# Nanobody mutations against a bacterial DUF1330 domain-containing protein

Target, a bacterial DUF1330 domain-containing protein: MAAYLVAFVTAHGLDWFSAYQANVPPIVRKHGGRYLAVPKSIPNAVEILEGMASAPGAIVLFSFPSMPAIKAFLADPNYAPYRNARIAATESTFFAFENDDGASQFLGQ

Starting nanobody binder, numbered sequentially: QLQLVESGGGLVQAGGSMRLSCAASRNIADMVLGWHRQAPGKQRELVAKIVEEATRYADSVKGRFTISRDNTKNTVYLQMNSLKVEDTAVYYCAAHDFYELKQYWGQGTQVTVSS

This is the structural model for those sequences.
Amino acid sequence: MAAYLVAFVTAHGLDWFSAYQANVPPIVRKHGGRYLAVPKSIPNAVEILEGMASAPGAIVLFSFPSMPAIKAFLADPNYAPYRNARIAATESTFFAFENDDGASQFLGQ
Amino acid sequence: QLQLVESGGGLVQAGGSMRLSCAASRNIADMVLGWHRQAPGKQRELVAKIVEEATRYADSVKGRFTISRDNTKNTVYLQMNSLKVEDTAVYYCAAHDFYELKQYWGQGTQVTVSS
């Protein structure tokens, strides 16, 4: 079973990003997380293919072993300075959900 | 486990000023704090947020509103200057605790700006 973290991020400046990119991936890995999709550039184009919602500046996808692992990552004191710098410099919304056994029926193995 | 109580709302003339306060029942120093508002028939929107010493504002209030906090009193403030009729709304204090991964809300305080 896996859990997924989806991050919508619209940055208003990039001063925070170099330190974030250098220091956060090891913390993600500490909690068993992996990056599944990252933007090719910042800002990157997020296309709206249907609907009337506005798009975030970037979408980042992660997998983790579980929902508790995602929550432990978000609460990690070593992450807090980078998290706080991101929150101060961006409009960010994070979503998470668990892999559903029913979804595997559609994907095969 | 965290209670937030807003005060300071009321009736004010356009062009006037008002200060909202939000008293927290425990330490807020490590939280993301904010003010949101909801006008009749509209969705709740972020007005201002503060994390550590950094602040961010909605474009509609930038330059007119100031968020601040006093950690010794566990209180967050919203100073609202140059008020406009369109600022009329219920204002909600919000706090996000990353240790518990919980968002806390106050009950709201009405701000009414008359022309």

All structures and outcomes here are computed predictions, and none has been checked by experiment.

## Phe98 to Leu

What happens when Phe98, in the binder's CDR3 loop, becomes Leu?

Result: The variant ranks lower than the starting design, which remains the running best. Phe98 rests against the target's helical residues Arg83 and Ile87. With Leu, no reliable binding arrangement is predicted, so a poorer fit of the shorter, branched side chain is only an inference.

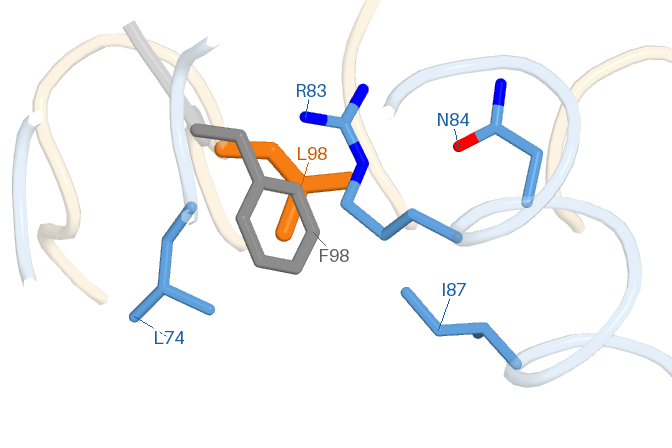
Phe98 to Leu, old side chain gray and new orange, with target Leu74, Arg83, Asn84 and Ile87 in blue. Only one of the repeated predictions is pictured each time, with dashes for its possible hydrogen bonds; the text follows the consensus of the predictions, so the two can differ.

## Phe98 to Met

How does Met fare in place of binder Phe98?

Result: The calculation finds little difference, and Phe stays. Met keeps the contacts with target Arg83 and Ile87, suggesting that a flexible nonpolar chain can stand in for the ring.

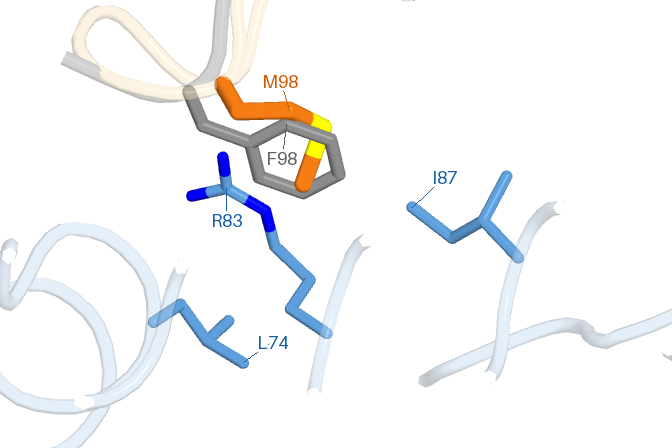
Phe98 to Met beside target Leu74, Arg83 and Ile87.

## Ala54 to Ser

What follows when Ala54, in the binder's CDR2 loop, becomes Ser?

Result: The ranking is about unchanged, so Ala is retained. Both small side chains only graze target Ala88, and the added hydroxyl gains no contact.

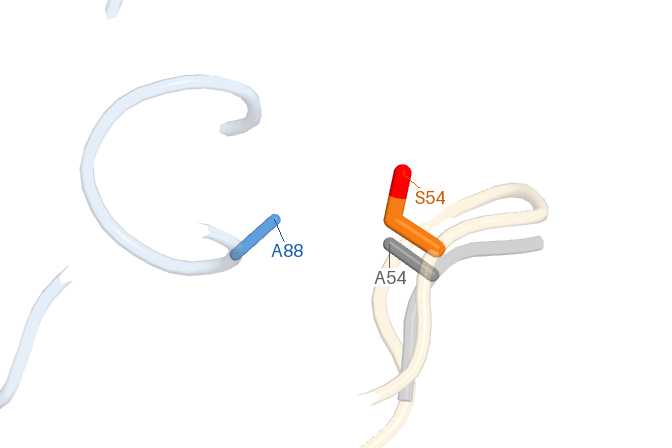
Ala54 to Ser beside target Ala88.

## Val32 to Ile

What if Val32, in the binder's CDR1 loop, becomes Ile?

Result: This mutation is strongly disfavored by the calculation. Val32 sits against target Ile87, whereas the Ile variant cannot be placed on the target with confidence. Space may be too tight for even one extra carbon.

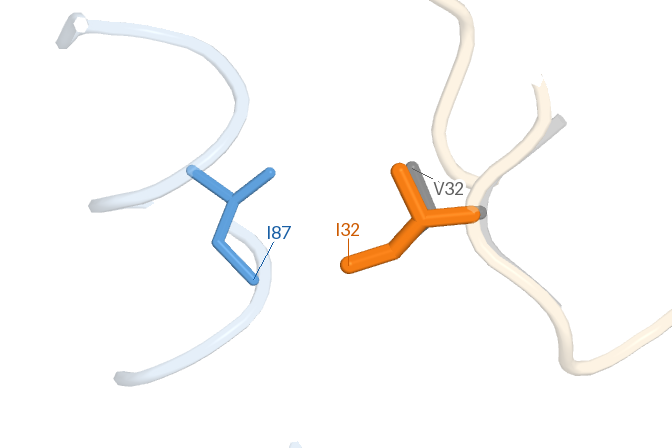
Val32 to Ile beside target Ile87.

## Phe98 to Glu

How does the design respond when binder Phe98 becomes Glu?

Result: It comes out far behind in the prediction. Phe lies against target Arg83 and Ile87, while Glu yields no dependable model of the complex. Glu could in principle pair with arginine, but losing nonpolar surface beside Ile87 probably costs more.

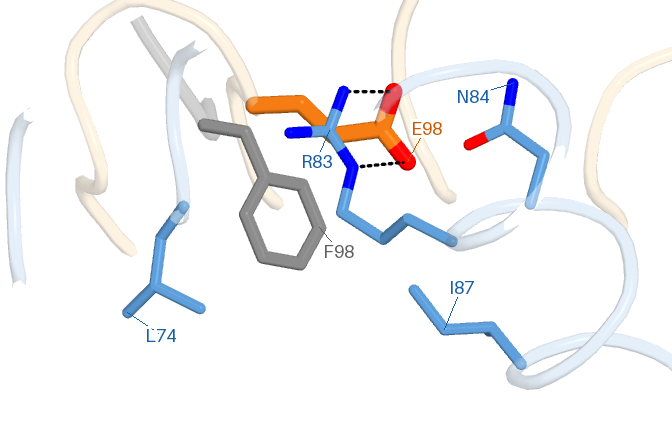
Phe98 to Glu with target Leu74, Arg83, Asn84 and Ile87.

## Leu101 to Phe

What does Phe do in place of Leu101 in the binder's CDR3?

Result: The variant is far superior by the score and becomes the running best. Both residues contact Lys71 and Leu74 on a target helix. Since the partners are unchanged, the broad ring may simply cover the leucine and the hydrocarbon stem of the lysine more fully.

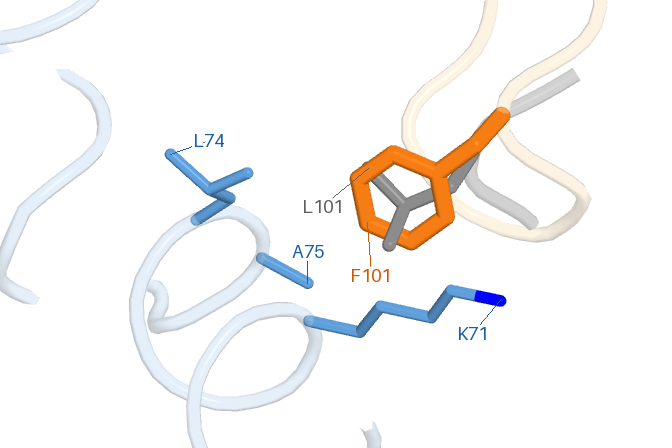
Leu101 to Phe with target Lys71, Leu74 and Ala75.

## Val32 to Trp

With Phe101 carried forward, what happens when binder Val32 becomes Trp?

Result: The variant ranks far lower than the running best. Trp still touches target Ile87, and binder Tyr99 gains a contact with target Ala75. These contacts do not explain the drop, though both Ile and Trp point to limited room at position 32.

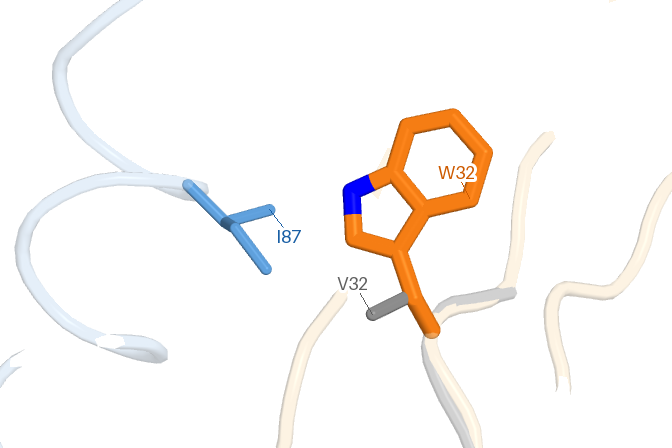
Val32 to Trp beside target Ile87.

## Tyr99 to Leu

What is the effect of changing Tyr99, in the binder's CDR3, to Leu?

Result: The two designs are roughly level by the score, and Tyr stays. Neither residue contacts the target consistently, which probably explains the indifference.

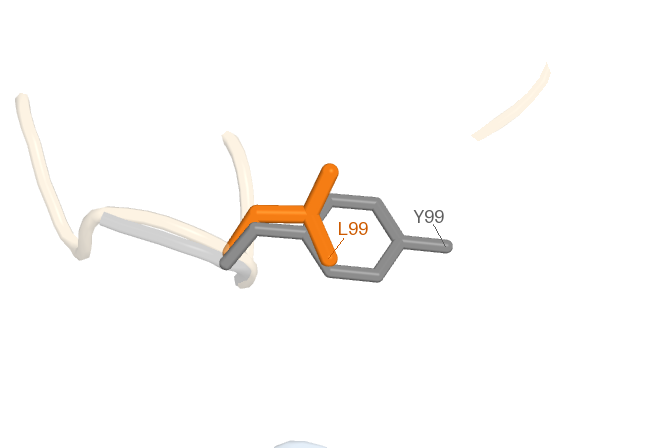
Tyr99 to Leu, with no target residue near enough to be drawn.

## Phe101 to His

How does His compare with binder Phe101?

Result: The calculation heavily disfavors it. His keeps the contact with target Lys71 but loses Leu74, and binder Val51 parts from target Ile87. A smaller, more polar ring seems poorly suited to covering the leucine.

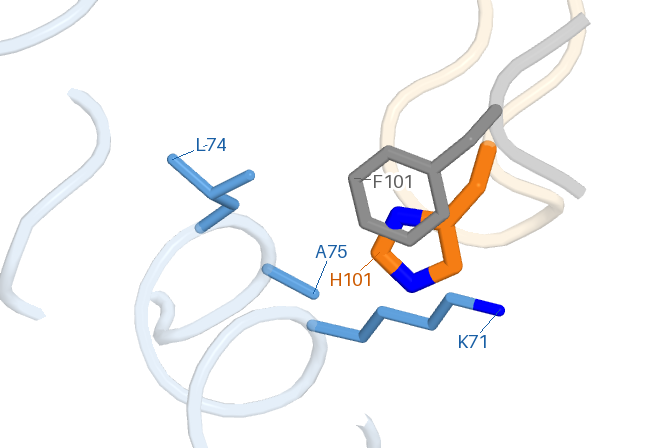
Phe101 to His with target Lys71, Leu74 and Ala75.

## Ala54 to Leu

What happens when binder Ala54 becomes Leu?

Result: Leu comes out ahead in the prediction and joins Phe101 in the running best. Where Ala only brushed target Ala88, Leu settles against both Ala85 and Ala88. Its longer nonpolar reach along this helix appears to outweigh the loss of packing between binder Glu52 and target Asn84.

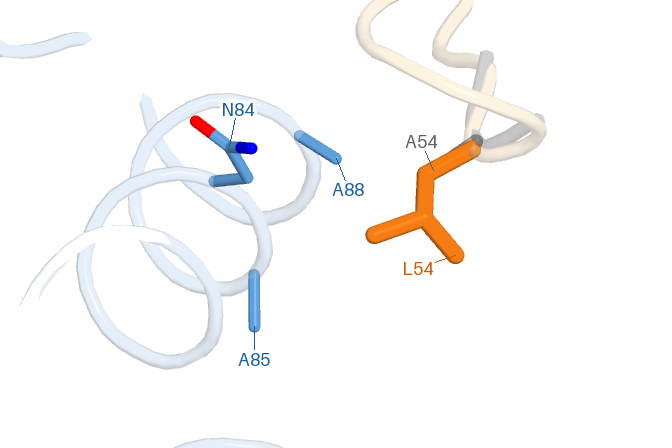
Ala54 to Leu with target Asn84, Ala85 and Ala88.

## Phe98 to Glu, alongside Leu54 and Phe101

How does binder Phe98 to Glu fare in this new background?

Result: The variant is far inferior by the score. Glu touches target Arg83 but gives up the contact Phe makes with Ile87. This supports the inference that a nearby opposite charge cannot make up for lost nonpolar packing here.

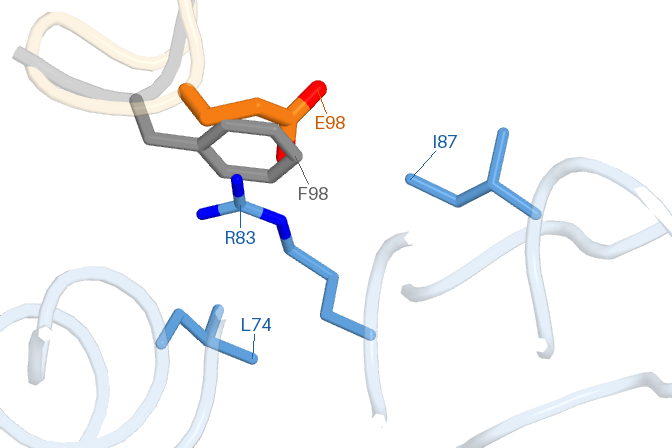
Phe98 to Glu with target Leu74, Arg83 and Ile87.

## Val51 to Tyr

What if Val51, in the binder's CDR2, becomes Tyr?

Result: The prediction puts this variant far behind. Val contacts target Asn84 and Ile87, while Tyr contacts Asn84 and Ala85. Binder Glu52 loses its hydrogen bond to target Asn84, and binder Leu54 and Arg56 both lose target Ala88.

In exchange, binder Asp30 gains a backbone hydrogen bond with target Asn84, and binder Val32 meets target Asn84 and Ala88. The bulky ring seems to shift the interface, with the new contacts failing to repay the losses.

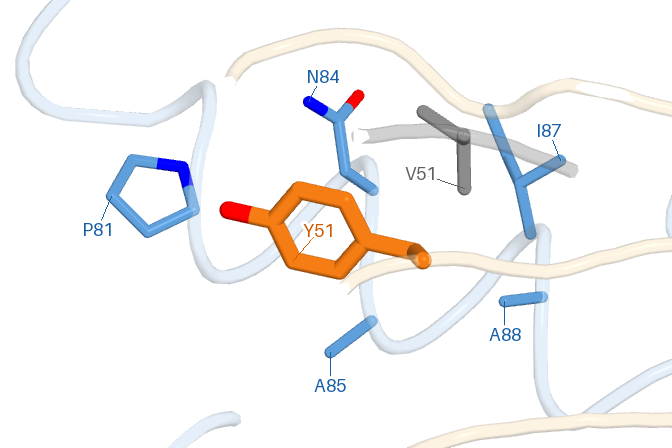
Val51 to Tyr with target Pro81, Asn84, Ala85, Ile87 and Ala88.

## Phe101 to Gln

What comes of replacing binder Phe101 with Gln?

Result: Gln ranks much lower. It still reaches target Lys71 and Leu74, and binder Glu52 regains its packing against target Asn84. A polar amide is probably a poor substitute for the ring, even when it touches the same residues.

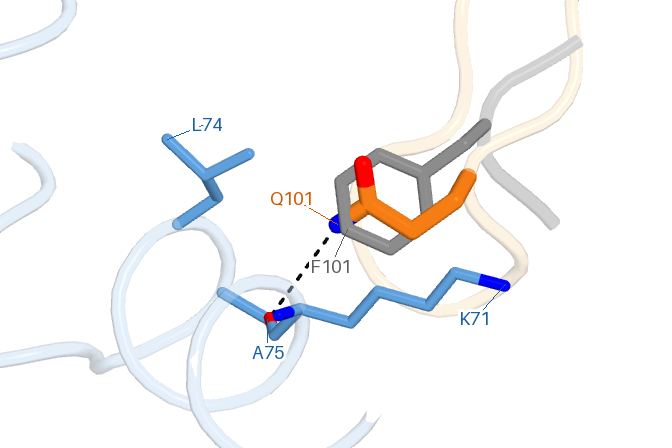
Phe101 to Gln with target Lys71, Leu74 and Ala75.

## Phe98 to Tyr

How does Tyr perform in place of binder Phe98?

Result: Neither is clearly favored by the calculation, so Phe remains. Tyr keeps target Arg83 and Ile87 and adds Leu74 and Ala75. The shared ring likely preserves the important packing, while the extra contacts bring no evident benefit.

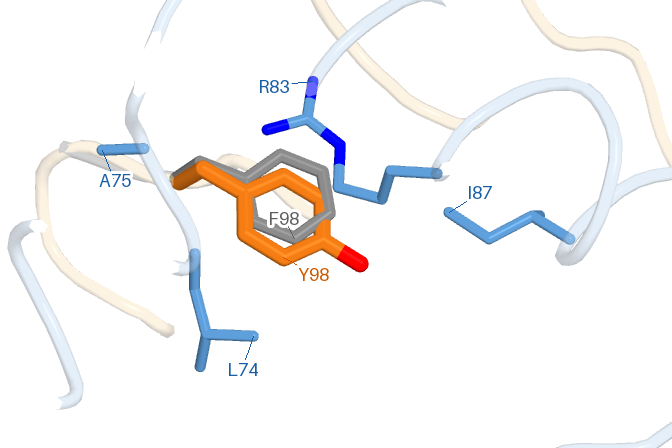
Phe98 to Tyr with target Leu74, Ala75, Arg83 and Ile87.

## Phe101 to Ile

What happens when binder Phe101 becomes Ile?

Result: By the score, Ile is greatly inferior. Contacts with target Lys71 and Leu74 persist, and binder Glu52 gains packing against target Asn84, but binder Val51 loses target Ile87. Being nonpolar is apparently not enough, and a compact, branched shape may seat the binder differently.

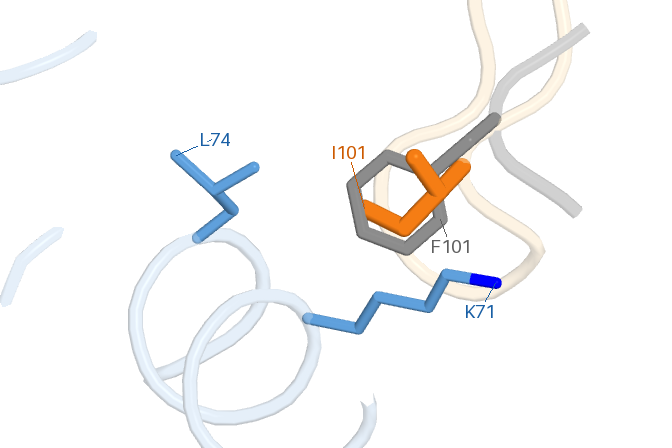
Phe101 to Ile beside target Lys71 and Leu74.

## Phe101 to Met

Where does the design stand with Met replacing binder Phe101?

Result: It ranks lower than the running best. Met retains target Lys71 and Leu74, while binder Lys49 and Glu52 gain packing against target Ile87 and Asn84, respectively. The setback is smaller than with Ile, perhaps because a long, flexible chain imitates more of the ring's reach.

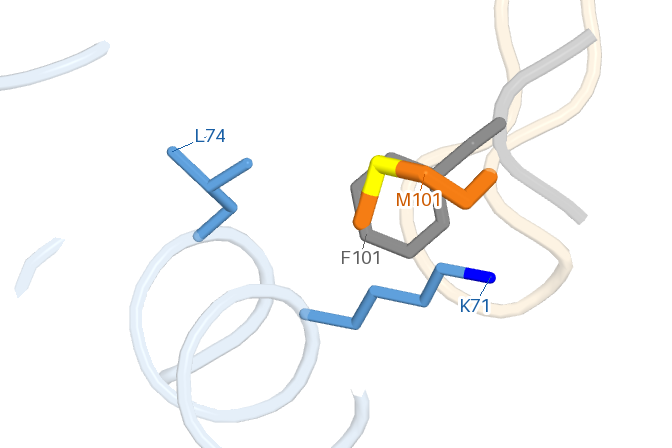
Phe101 to Met beside target Lys71 and Leu74.

## Phe101 to Leu

With Leu54 present, what if binder Phe101 returns to Leu?

Result: The reversal is strongly disfavored by the calculation. Leu still contacts target Lys71 and Leu74. Binder Glu52 gains packing against target Asn84, and binder Arg56 loses target Ala88. The preference for Phe thus holds with either Ala or Leu at position 54, plausibly because of its broad, flat surface.

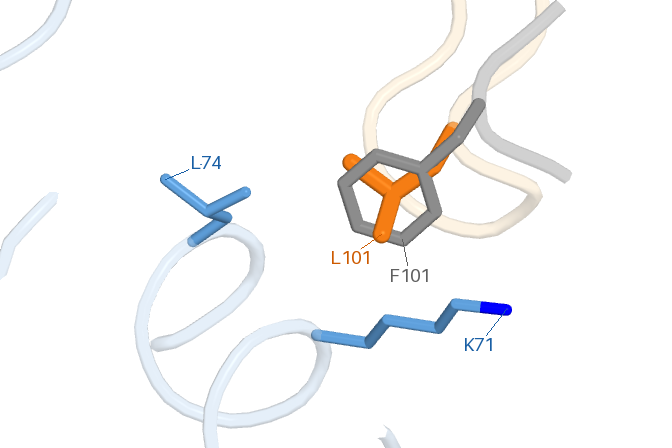
Phe101 to Leu beside target Lys71 and Leu74.

## The final design: Ala54 to Leu and Leu101 to Phe

The overall best carries these two mutations. It ranks far higher than the starting design, and its interface is predicted with confidence.

Final sequence: QLQLVESGGGLVQAGGSMRLSCAASRNIADMVLGWHRQAPGKQRELVAKIVEELTRYADSVKGRFTISRDNTKNTVYLQMNSLKVEDTAVYYCAAHDFYEFKQYWGQGTQVTVSS

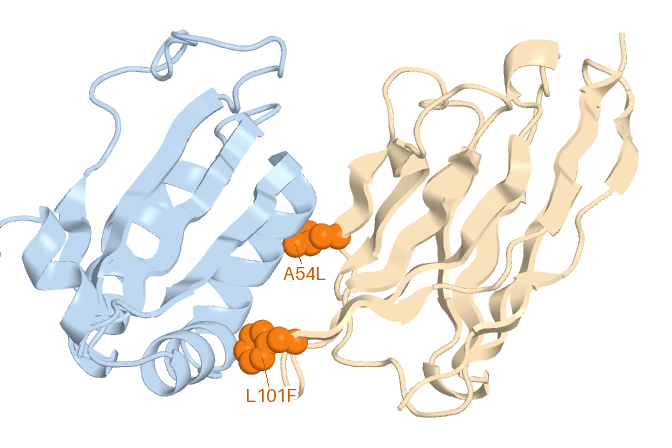
The final complex, target pale blue and binder pale orange, with the mutated side chains Leu54 and Phe101 as orange spheres.

## What this target wants from a binder

The predictions favor well-fitted nonpolar side chains against the target's helices. At binder position 101, over target Lys71 and Leu74, Phe is preferred to every alternative tried. Position 98 accepts Phe, Tyr or Met against target Arg83 and Ile87. At position 54, Leu is favored and spans target Ala85 and Ala88.

Around target Ile87, the compact binder residues Val32 and Val51 are favored over the larger replacements tried. Modelled hydrogen bonds complete the interface: binder Lys49 to the backbone of target Ile87 and Thr90, binder Glu52 to target Asn84, and binder Arg56 to target His12. Those binder positions are never varied, so their importance is untested.

The predictions argue against extra bulk at binder positions 32 and 51, Glu or Leu at 98, and polar or non-aromatic side chains at 101. Additional contacts alone do not ensure stronger predicted binding, and shape and chemistry appear to matter more.